The target is a bacterial stress responsive A/B barrel domain.

Target sequence: MIKHVVAFRMDKKLSADEKTDAMNKMKSLLEALPPKIDELEAAEVGINFNPTDAAFDVVLTTTHLSKEALGTYAGHPEHLEVLAYIRSVISERIVVDYEVS

Starting nanobody, numbered sequentially along its chain: QVQLQESGGGLVQAGGSLRLSCAASGSIYGIIDAGWYRQAPGKEREFVAGIFDGSLLYYADSVKGRFTISRDNDTVYLQMNSLKPEDTAVYYCAAEALVENYPNSSKFYWGQGTQVTVSS

Backbone model:
């Protein structure tokens, strides 16, 4: 079993209200993906409550049965549509992929 | 430090073609994804076309079959054919690139935009 963890920083050009709206839309779009993508077992989005200098704004955790399933999810049309939106509102992302037996 | 710069915009008659280019003003390490967005007056910015995971092409429904995104090294292109007045907008290039020495991290870059005007 694979966990795919992605943290995002929001674009600094967004106003406070735009940032809040964007983070909520990201959460809604990402958490709606599991019923649309067989290779995506689960998706959870957390919005950070503690904005320190080191903090990112949003974290996505996805679950996949295999590394192959993660690859299929990454290229899935439903995922790419959500990514097109996310890229328009973020400035940075970091990724950690790990196995859970 | 690094900025993207669009070129190739302009005025064109409906049915015509334009080719947009997007190049970096400095060194960008490891471009992995790129895309084009557009914004018409009074409208929200919308996705046009993207290259995902290095090679996967994805298009907005409104431009499928008319527009082609491509990439040659660090230059990103948008070939726009069969242009319509509703394609009139400022077109923005965007790229995601890996951070040197931190391959699990990436940053997002935007261009300043180039005007495309399609007359009837």
């Amino acid at each position: 079993m694979i966990k795919h963890v992605v943290a995002f920083r929001m674009d600094k050009k967004l106003s406070a209200d735009e940032k809040t709206d964007a983070m909520n839309k990201m959460k809604s779009l990402l958490e709606a993906l599991p019923p649309k993508i067989d290779e995506l077992e689960a998706a959870e989005v957390g919005i950070n409550f503690n904005p320190t200098d080191a903090a990112f704004d949003v974290v996505l955790t996805t679950t996949h049965l295999s590394k192959e399933a993660l690859g299929t999810y990454a290229g899935h049309p439903e995922h790419l549509e959500v990514l097109a939106y996310i890229r328009s509102v973020i400035s940075e992302r970091i990724v950690v992929d790990y196995e859970v037996s | 430090q690094v900025q993207l710069q669009e070129s190739g915009g302009g005025l064109v008659q409906a049915g015509g073609s334009l080719r947009l280019s997007c190049a970096a003003s400095g060194s960008i390490y490891g471009i992995i994804d790129a895309g084009w967005y557009r914004q018409a007056p009074g409208k929200e910015r919308e996705f046009v076309a993207g290259i995902f995971d290095g090679s996967l092409l994805y298009y907005a429904d409104s431009v499928k079959g008319r527009f082609t995104i491509s990439r040659d090294n660090d230059t990103v292109y948008l070939q726009m054919n069969s242009l319509k007045p509703e394609d009139t907008a400022v077109y923005y290039c965007a790229a995601e690139a890996l951070v040197e020495n931190y391959p699990n991290s990436s940053k997002f870059y935007w261009g300043q935009g180039t005007q495309v005007t399609v007359s009837s």

All structures and binding effects here are model predictions, and experiments might show something different.

## Round 1: CDR2 and CDR3

What verdict would you give the binder mutations F52I/N104I/S106W? Very unfavourable: predicted binding falls sharply, so the start remains the parent sequence.

Binder F52 originally rests against target helix residues L80, L83, A84 and R87, while N104 and S106 form backbone hydrogen bonds with the target's V95 and R93. The variant cannot be placed reliably, and we cannot tell which mutation is responsible.

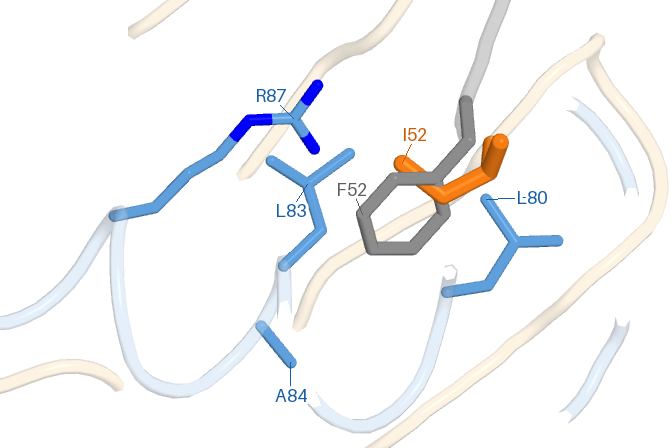
F52I beside target L80, L83, A84 and R87, with the old side chain gray, the new one orange and target residues blue. Throughout, dashed lines are the polar contacts of just the one model drawn; some don't hold up in repeat predictions, and the text doesn't count them.

## Round 2: Positions 51 and 58

What affinity change would you expect from I51Y/Y58D? A large predicted decrease, with no dependable pose, and the parent sequence stays.

Binder I51 only grazes target R87, whereas Y58 lies against target L80 and E81. Aspartate would bring negative charge near E81, and tyrosine at 51 may crowd its surroundings.

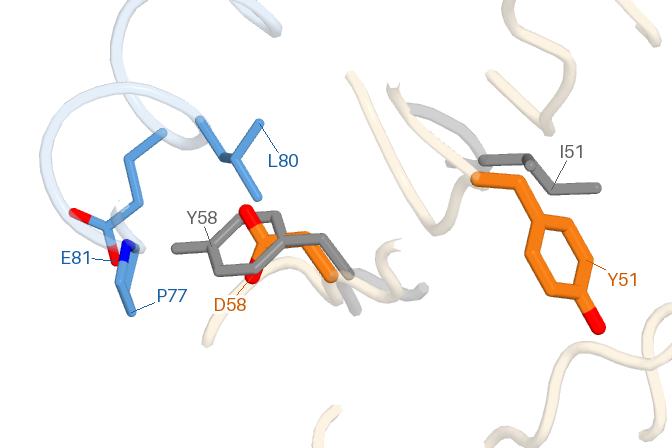
Y58D and I51Y with target P77, L80 and E81.

## Round 3: Positions 58, 106 and 108

Does the binder attach better after Y58F/S106D/F108R? No, it is predicted to attach far less well, and we discard the variant.

Binder F108 nestles among target R87, I90, S91, E92 and R93. Arginine would put a positive charge between two target arginines, a plausible problem, though the uncertain pose and accompanying mutations leave the cause open.

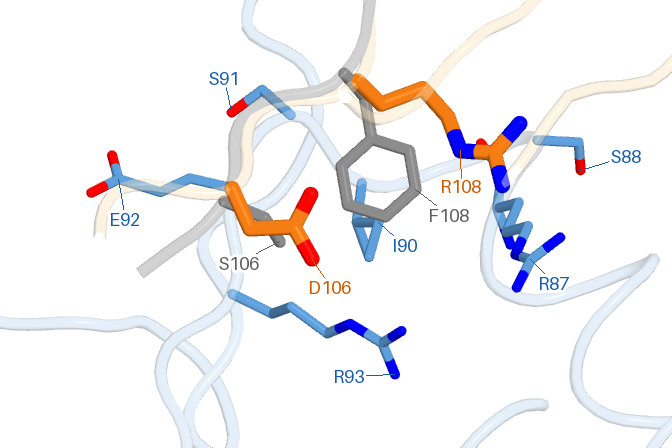
F108R and S106D, laid onto the earlier pose, with target R87, I90, S91 and R93.

## Round 4: All three loops

Is D33Q/F52M/F108D likely to hurt the interaction? Yes, badly: the model finds no convincing complex, and the parent sequence stands.

Binder D33 forms salt bridges with target R87 and R93, which neutral glutamine cannot do. Methionine removes the ring that meets the target helix, and aspartate at 108 may be costly to bury.

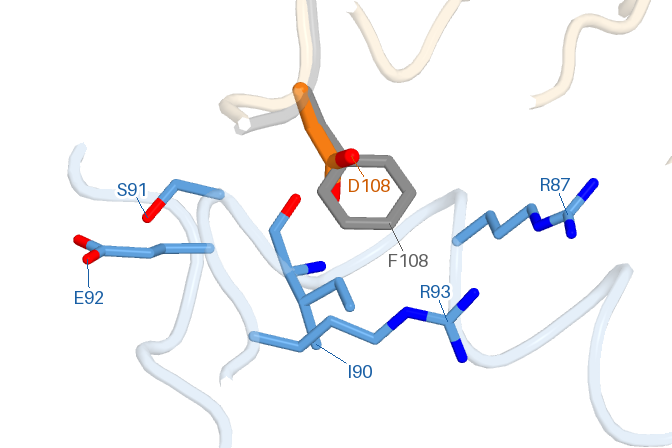
F108D, laid onto the earlier pose, with target R87, I90, S91 and R93.

## Round 5: Position 108

How would you judge F108I alone? Favourably: predicted binding goes up, and this becomes the parent sequence.

Isoleucine keeps the packing against target R87, I90 and S91 and the backbone hydrogen bond to S91, but no longer reaches E92 or R93. A compact hydrophobic group may fit more comfortably here, and its branched shape generally suits a strand-like backbone.

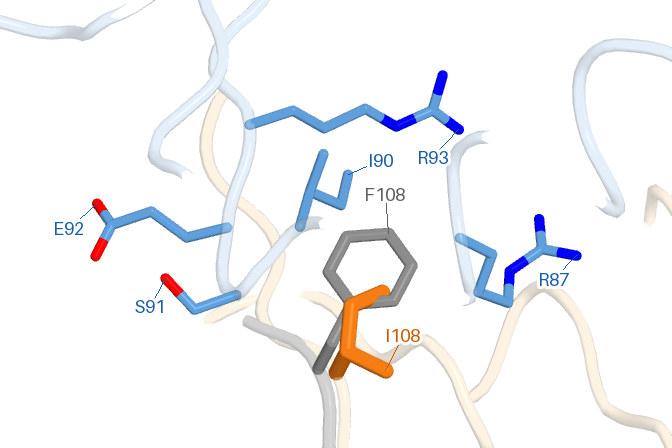
F108I with target R87, I90, S91, E92 and R93.

## Round 6: Positions 52 and 108

What should happen to affinity with F52V/I108K? It is predicted to drop steeply, so we keep F52 and I108.

No trustworthy pose emerges. Valine probably falls short of target L80 and L83, while lysine would replace hydrophobic packing with a positive charge beside target R87. Either could be enough.

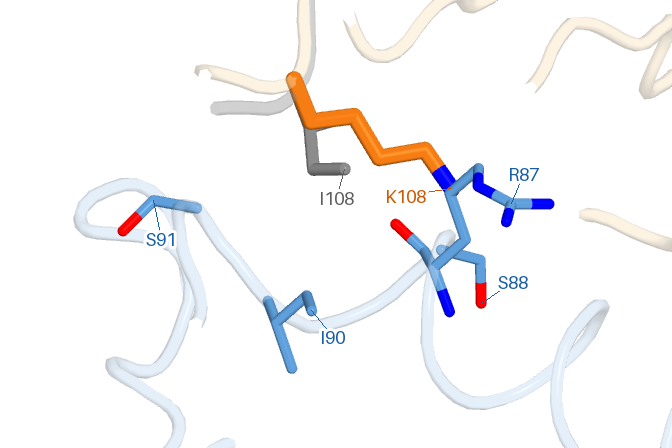
I108K, laid onto the earlier pose, with target R87, S88, I90 and S91.

## Round 7: Positions 32 and 106

Would I32L/S106N give a firmer hold? No, the predicted hold is much weaker, and neither mutation is kept.

Binder residue 32 loses its faint touch on target R93, while N106 retains the backbone bond to R93. Binder D33 gains a salt bridge to R93 and S105 engages target E92, but the bridge from binder E96 to target R87 and the backbone bond from binder N104 to target V95 disappear. Disturbed strand pairing may contribute.

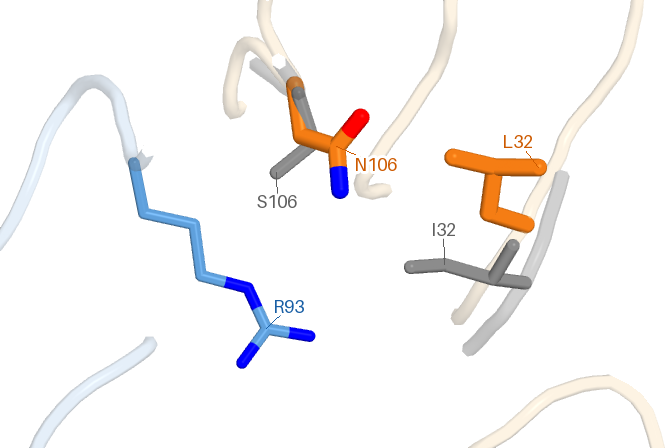
S106N and I32L with target R93.

## Round 8: Position 58

Would you expect Y58A to harm binding? Yes, the prediction is weaker, so tyrosine stays.

In the parent sequence, Y58 covers target P77, L80 and E81; alanine makes no lasting contact. Binder L56 picks up packing against target G75 and L80, apparently without making up the loss. This patch seems to need a side chain with some reach.

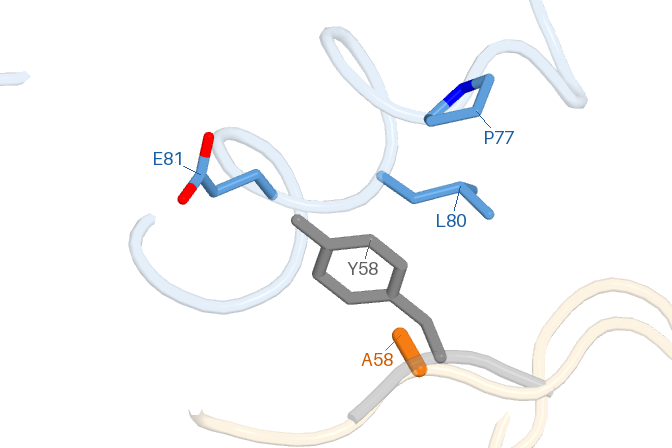
Y58A with target P77, L80 and E81.

## Round 9: Position 104

What is your verdict on N104I? Unfavourable: computed binding goes down, and we retain asparagine.

The backbone hydrogen bond to target V95 survives, and binder S105 even gains a hydrogen bond to target E92. The contacts do not explain this loss.

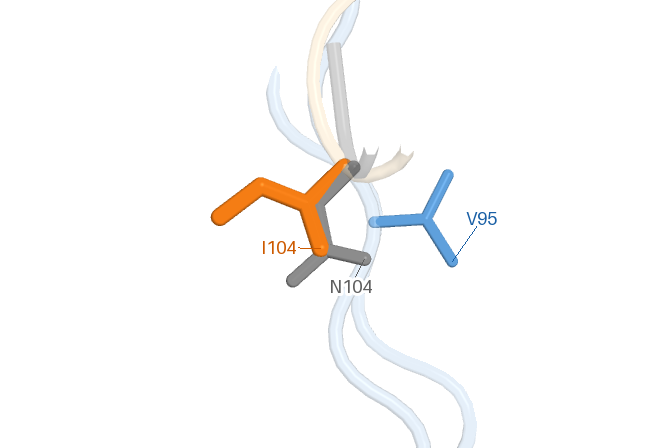
N104I with target V95.

## Round 10: Alanine at 108

Which way does affinity move with I108A? Far down, according to the model, and I108 remains.

Isoleucine fits against target R87, I90 and S91, but with alanine the binder has no well-defined placement. Alanine could still offer the same backbone hydrogen bond, so the side chain's hydrophobic bulk is probably what is missing.

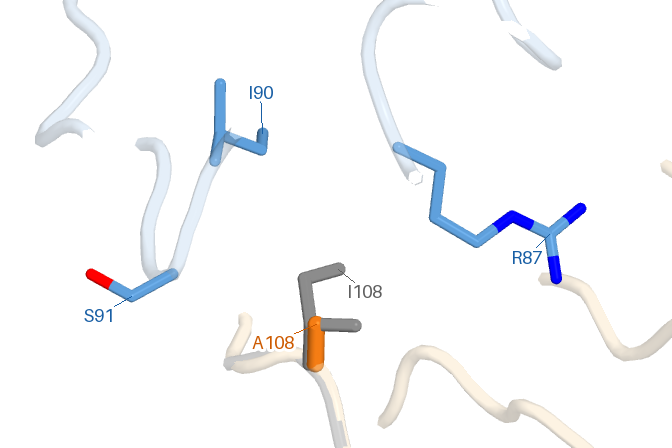
I108A with target R87, I90 and S91.

## Round 11: Positions 53 and 105

Does D53L/S105R attach better than before? Yes, it is predicted to, and both mutations enter the parent sequence.

Binder D53 has no steady contact, whereas leucine reaches target A74, and neighbouring L56 settles against target G75 and L80. Serine 105 merely brushes the target strand; arginine lies along E92 and I94 and forms a salt bridge with E92, despite the like charge of target R9 nearby. Either mutation, or both, could supply the gain.

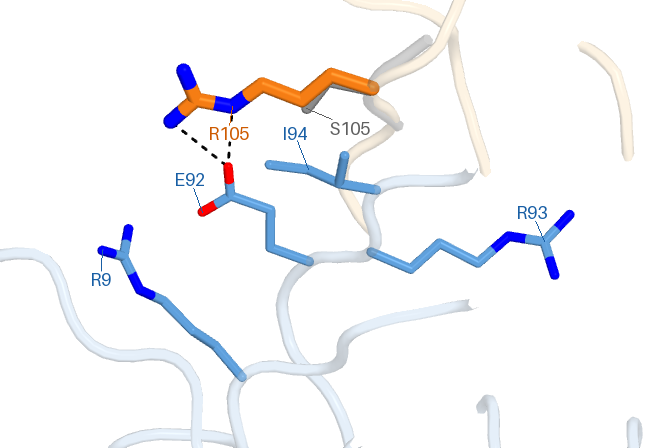
S105R with target R9, E92, R93 and I94.

## Round 12: Within CDR3

Is E96L/N101S/K107R likely to damage the interaction? Yes, severely in the model, so the parent sequence is unchanged.

The binder shifts position. Residue 96 trades its salt bridge with target R93 for packing on L83, A84 and R87, and binder F52 loses touch with R87. Residue 107 leaves target E92, while 101 makes no steady contact either way. The shift may explain the loss, but its trigger is unclear.

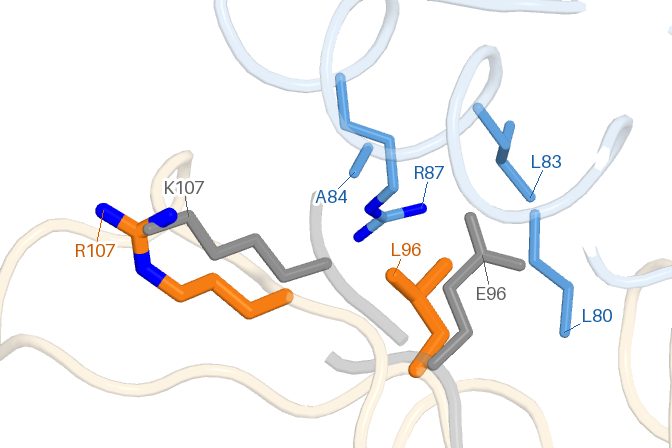
E96L and K107R with target L80, L83, A84 and R87, the old binder laid onto the new pose.

## Round 13: Position 107

How would you rate K107R by itself? Neutral: predicted binding is about flat, and we stay with lysine.

Both long, positive side chains lie against target E92, though binder L56 loses contact with target L80. This mutation alone therefore seems unable to account for the previous round.

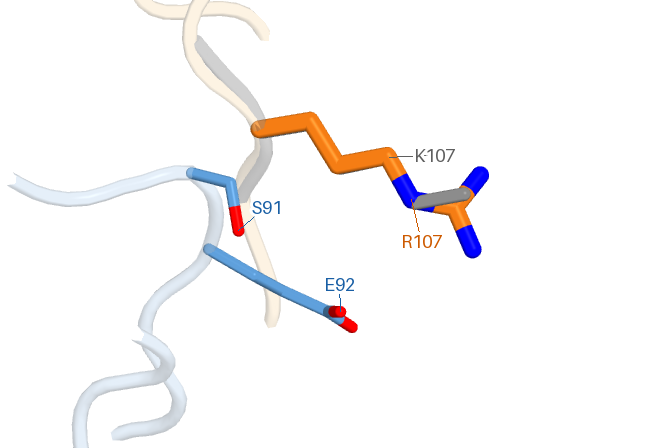
K107R with target S91 and E92.

## Round 14: Positions 106 and 108

What change in affinity do you expect for S106Y/I108Y? A large computed decrease, and we keep neither tyrosine.

Both backbone hydrogen bonds persist. Binder Y106 adds packing on target R93 and V95, and Y108 extends to target E92 and R93, hydrogen bonding to the latter. The rings may strain the fit, but the contacts do not show why it worsens: touching more of the target need not help.

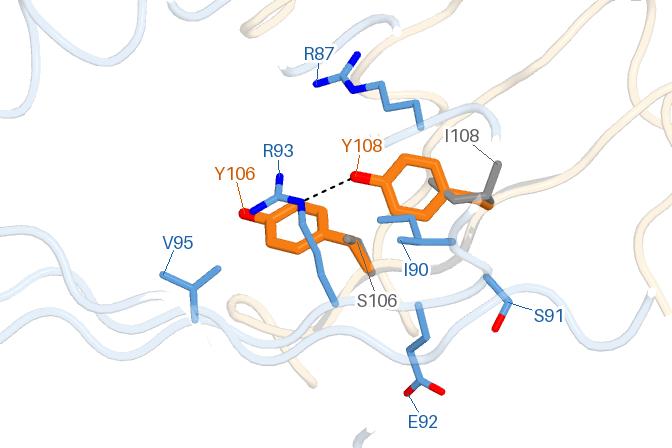
I108Y and S106Y with target R87, I90, S91, E92, R93 and V95.

## Round 15: Positions 52, 58 and 105

Will the binder grip better with F52M/Y58H/R105A? No, its predicted grip weakens, and the variant is set aside.

Methionine keeps target L80, L83 and A84 but loses R87. Histidine keeps target L80 and E81 and adds a hydrogen bond to E81. Alanine gives up the salt bridge to target E92, which binder K107 also stops touching. These losses plausibly outweigh the new bond.

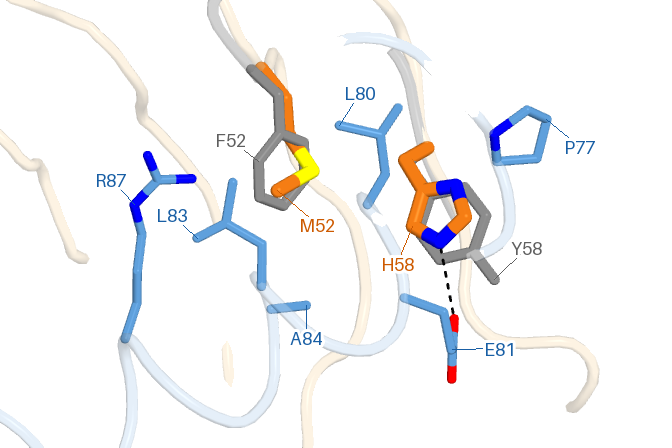
F52M and Y58H with target L80, E81, L83, A84 and R87.

## Round 16: Positions 58, 96 and 102

Should Y58L/E96L/Y102E hurt the interaction? No, it is predicted to help, and all three join the parent sequence.

Binder L58 preserves contact with target L80 and E81, so an aromatic ring seems unnecessary there. L96 gives up the salt bridge to target R93 and lies against R87 and R93, whose side chains have hydrocarbon stretches that leucine can cover. Residue 102 has no stable contact before or after. We cannot divide the credit.

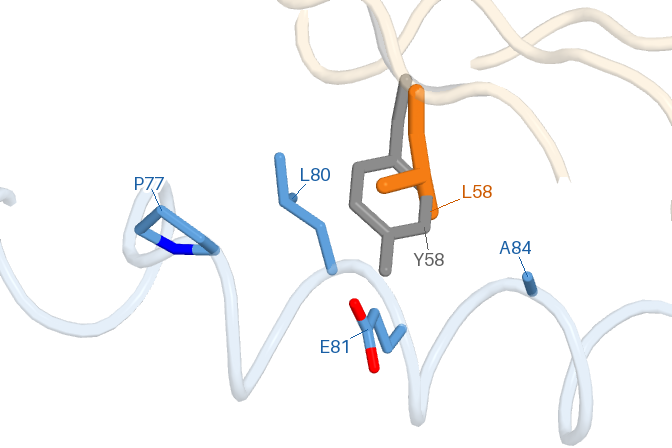
Y58L with target P77, L80, E81 and A84.

## Round 17: Positions 33, 106 and 108

What would you make of D33Q/S106Q/I108W? It is strongly unfavourable for predicted binding, and we carry none of it forward.

The model cannot settle on a pose. Glutamine at 33 removes the charge that pairs with target R87. Binder S106 now hydrogen bonds to target R93 beyond their backbone link, which a longer residue might disturb, and tryptophan may overfill the space beside target I90.

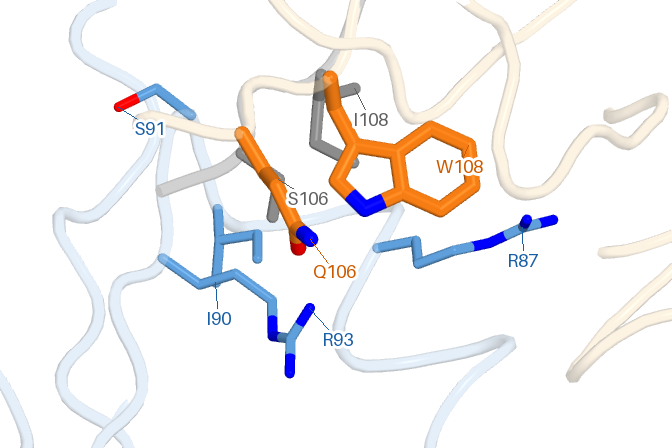
I108W and S106Q, laid onto the earlier pose, with target R87, I90, S91 and R93.

## Round 18: Positions 28 and 96

What affinity change should I28G/L96E bring? None to speak of in the prediction, so the parent sequence holds.

Binder residue 28 makes no steady contact in either form. Glutamate at 96 restores the salt bridge to target R93 but loses R87, which binder A34 and Y37 now engage. Charge pairing and hydrophobic packing appear comparable here, suggesting that the gain in round 16 owes more to Y58L or Y102E.

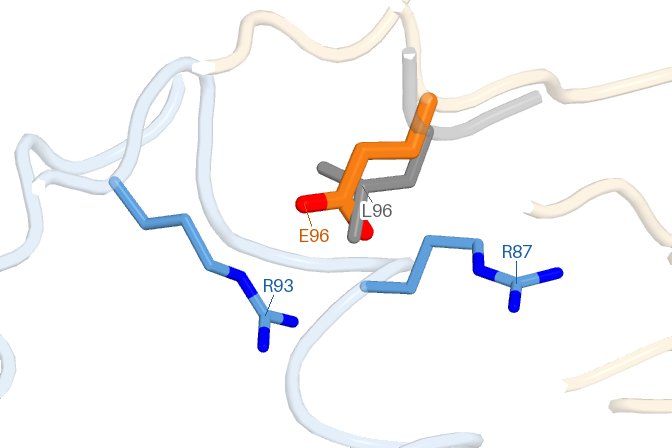
L96E with target R87 and R93.

## What the target wants

The best design carries D53L/Y58L/E96L/Y102E/S105R/F108I and is predicted to bind far better than the start, with a confidently modelled interface.

Its sequence: QVQLQESGGGLVQAGGSLRLSCAASGSIYGIIDAGWYRQAPGKEREFVAGIFLGSLLLYADSVKGRFTISRDNDTVYLQMNSLKPEDTAVYYCAALALVENEPNRSKIYWGQGTQVTVSS

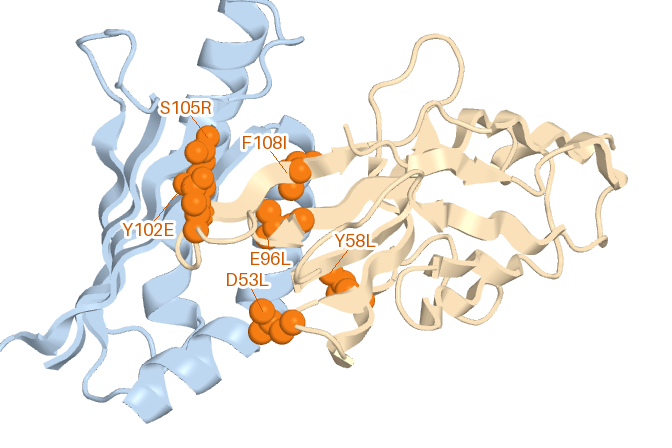
The final complex, target pale blue and binder pale orange, with side chains that differ from the start as orange spheres.

Along the target's strand, the predictions favor backbone pairing of binder residues 104, 106 and 108 with target V95, R93 and S91. They prefer a medium-sized hydrophobic residue at 108, with isoleucine beating phenylalanine and alanine faring far worse. Asparagine beats isoleucine at 104, and every variant replacing S106 does poorly, though always alongside other mutations.

Over the helical surface from target A74 to A84, they favor hydrophobic cover from binder F52, L53, L56 and L58, supported by framework Y37, F47 and W110 around target A84 and S88. The preferred design also matches charges, with binder D33 against target R87 and binder R105 against target E92. Position 107 accepts lysine or arginine, and 96 appears to take leucine or glutamate.

The predictions argue against trimming 58 or 108 to alanine. With less certainty, because these mutations come in combinations, they also discourage replacing F52, neutralizing D33, and putting a charge, tyrosine or tryptophan at 108.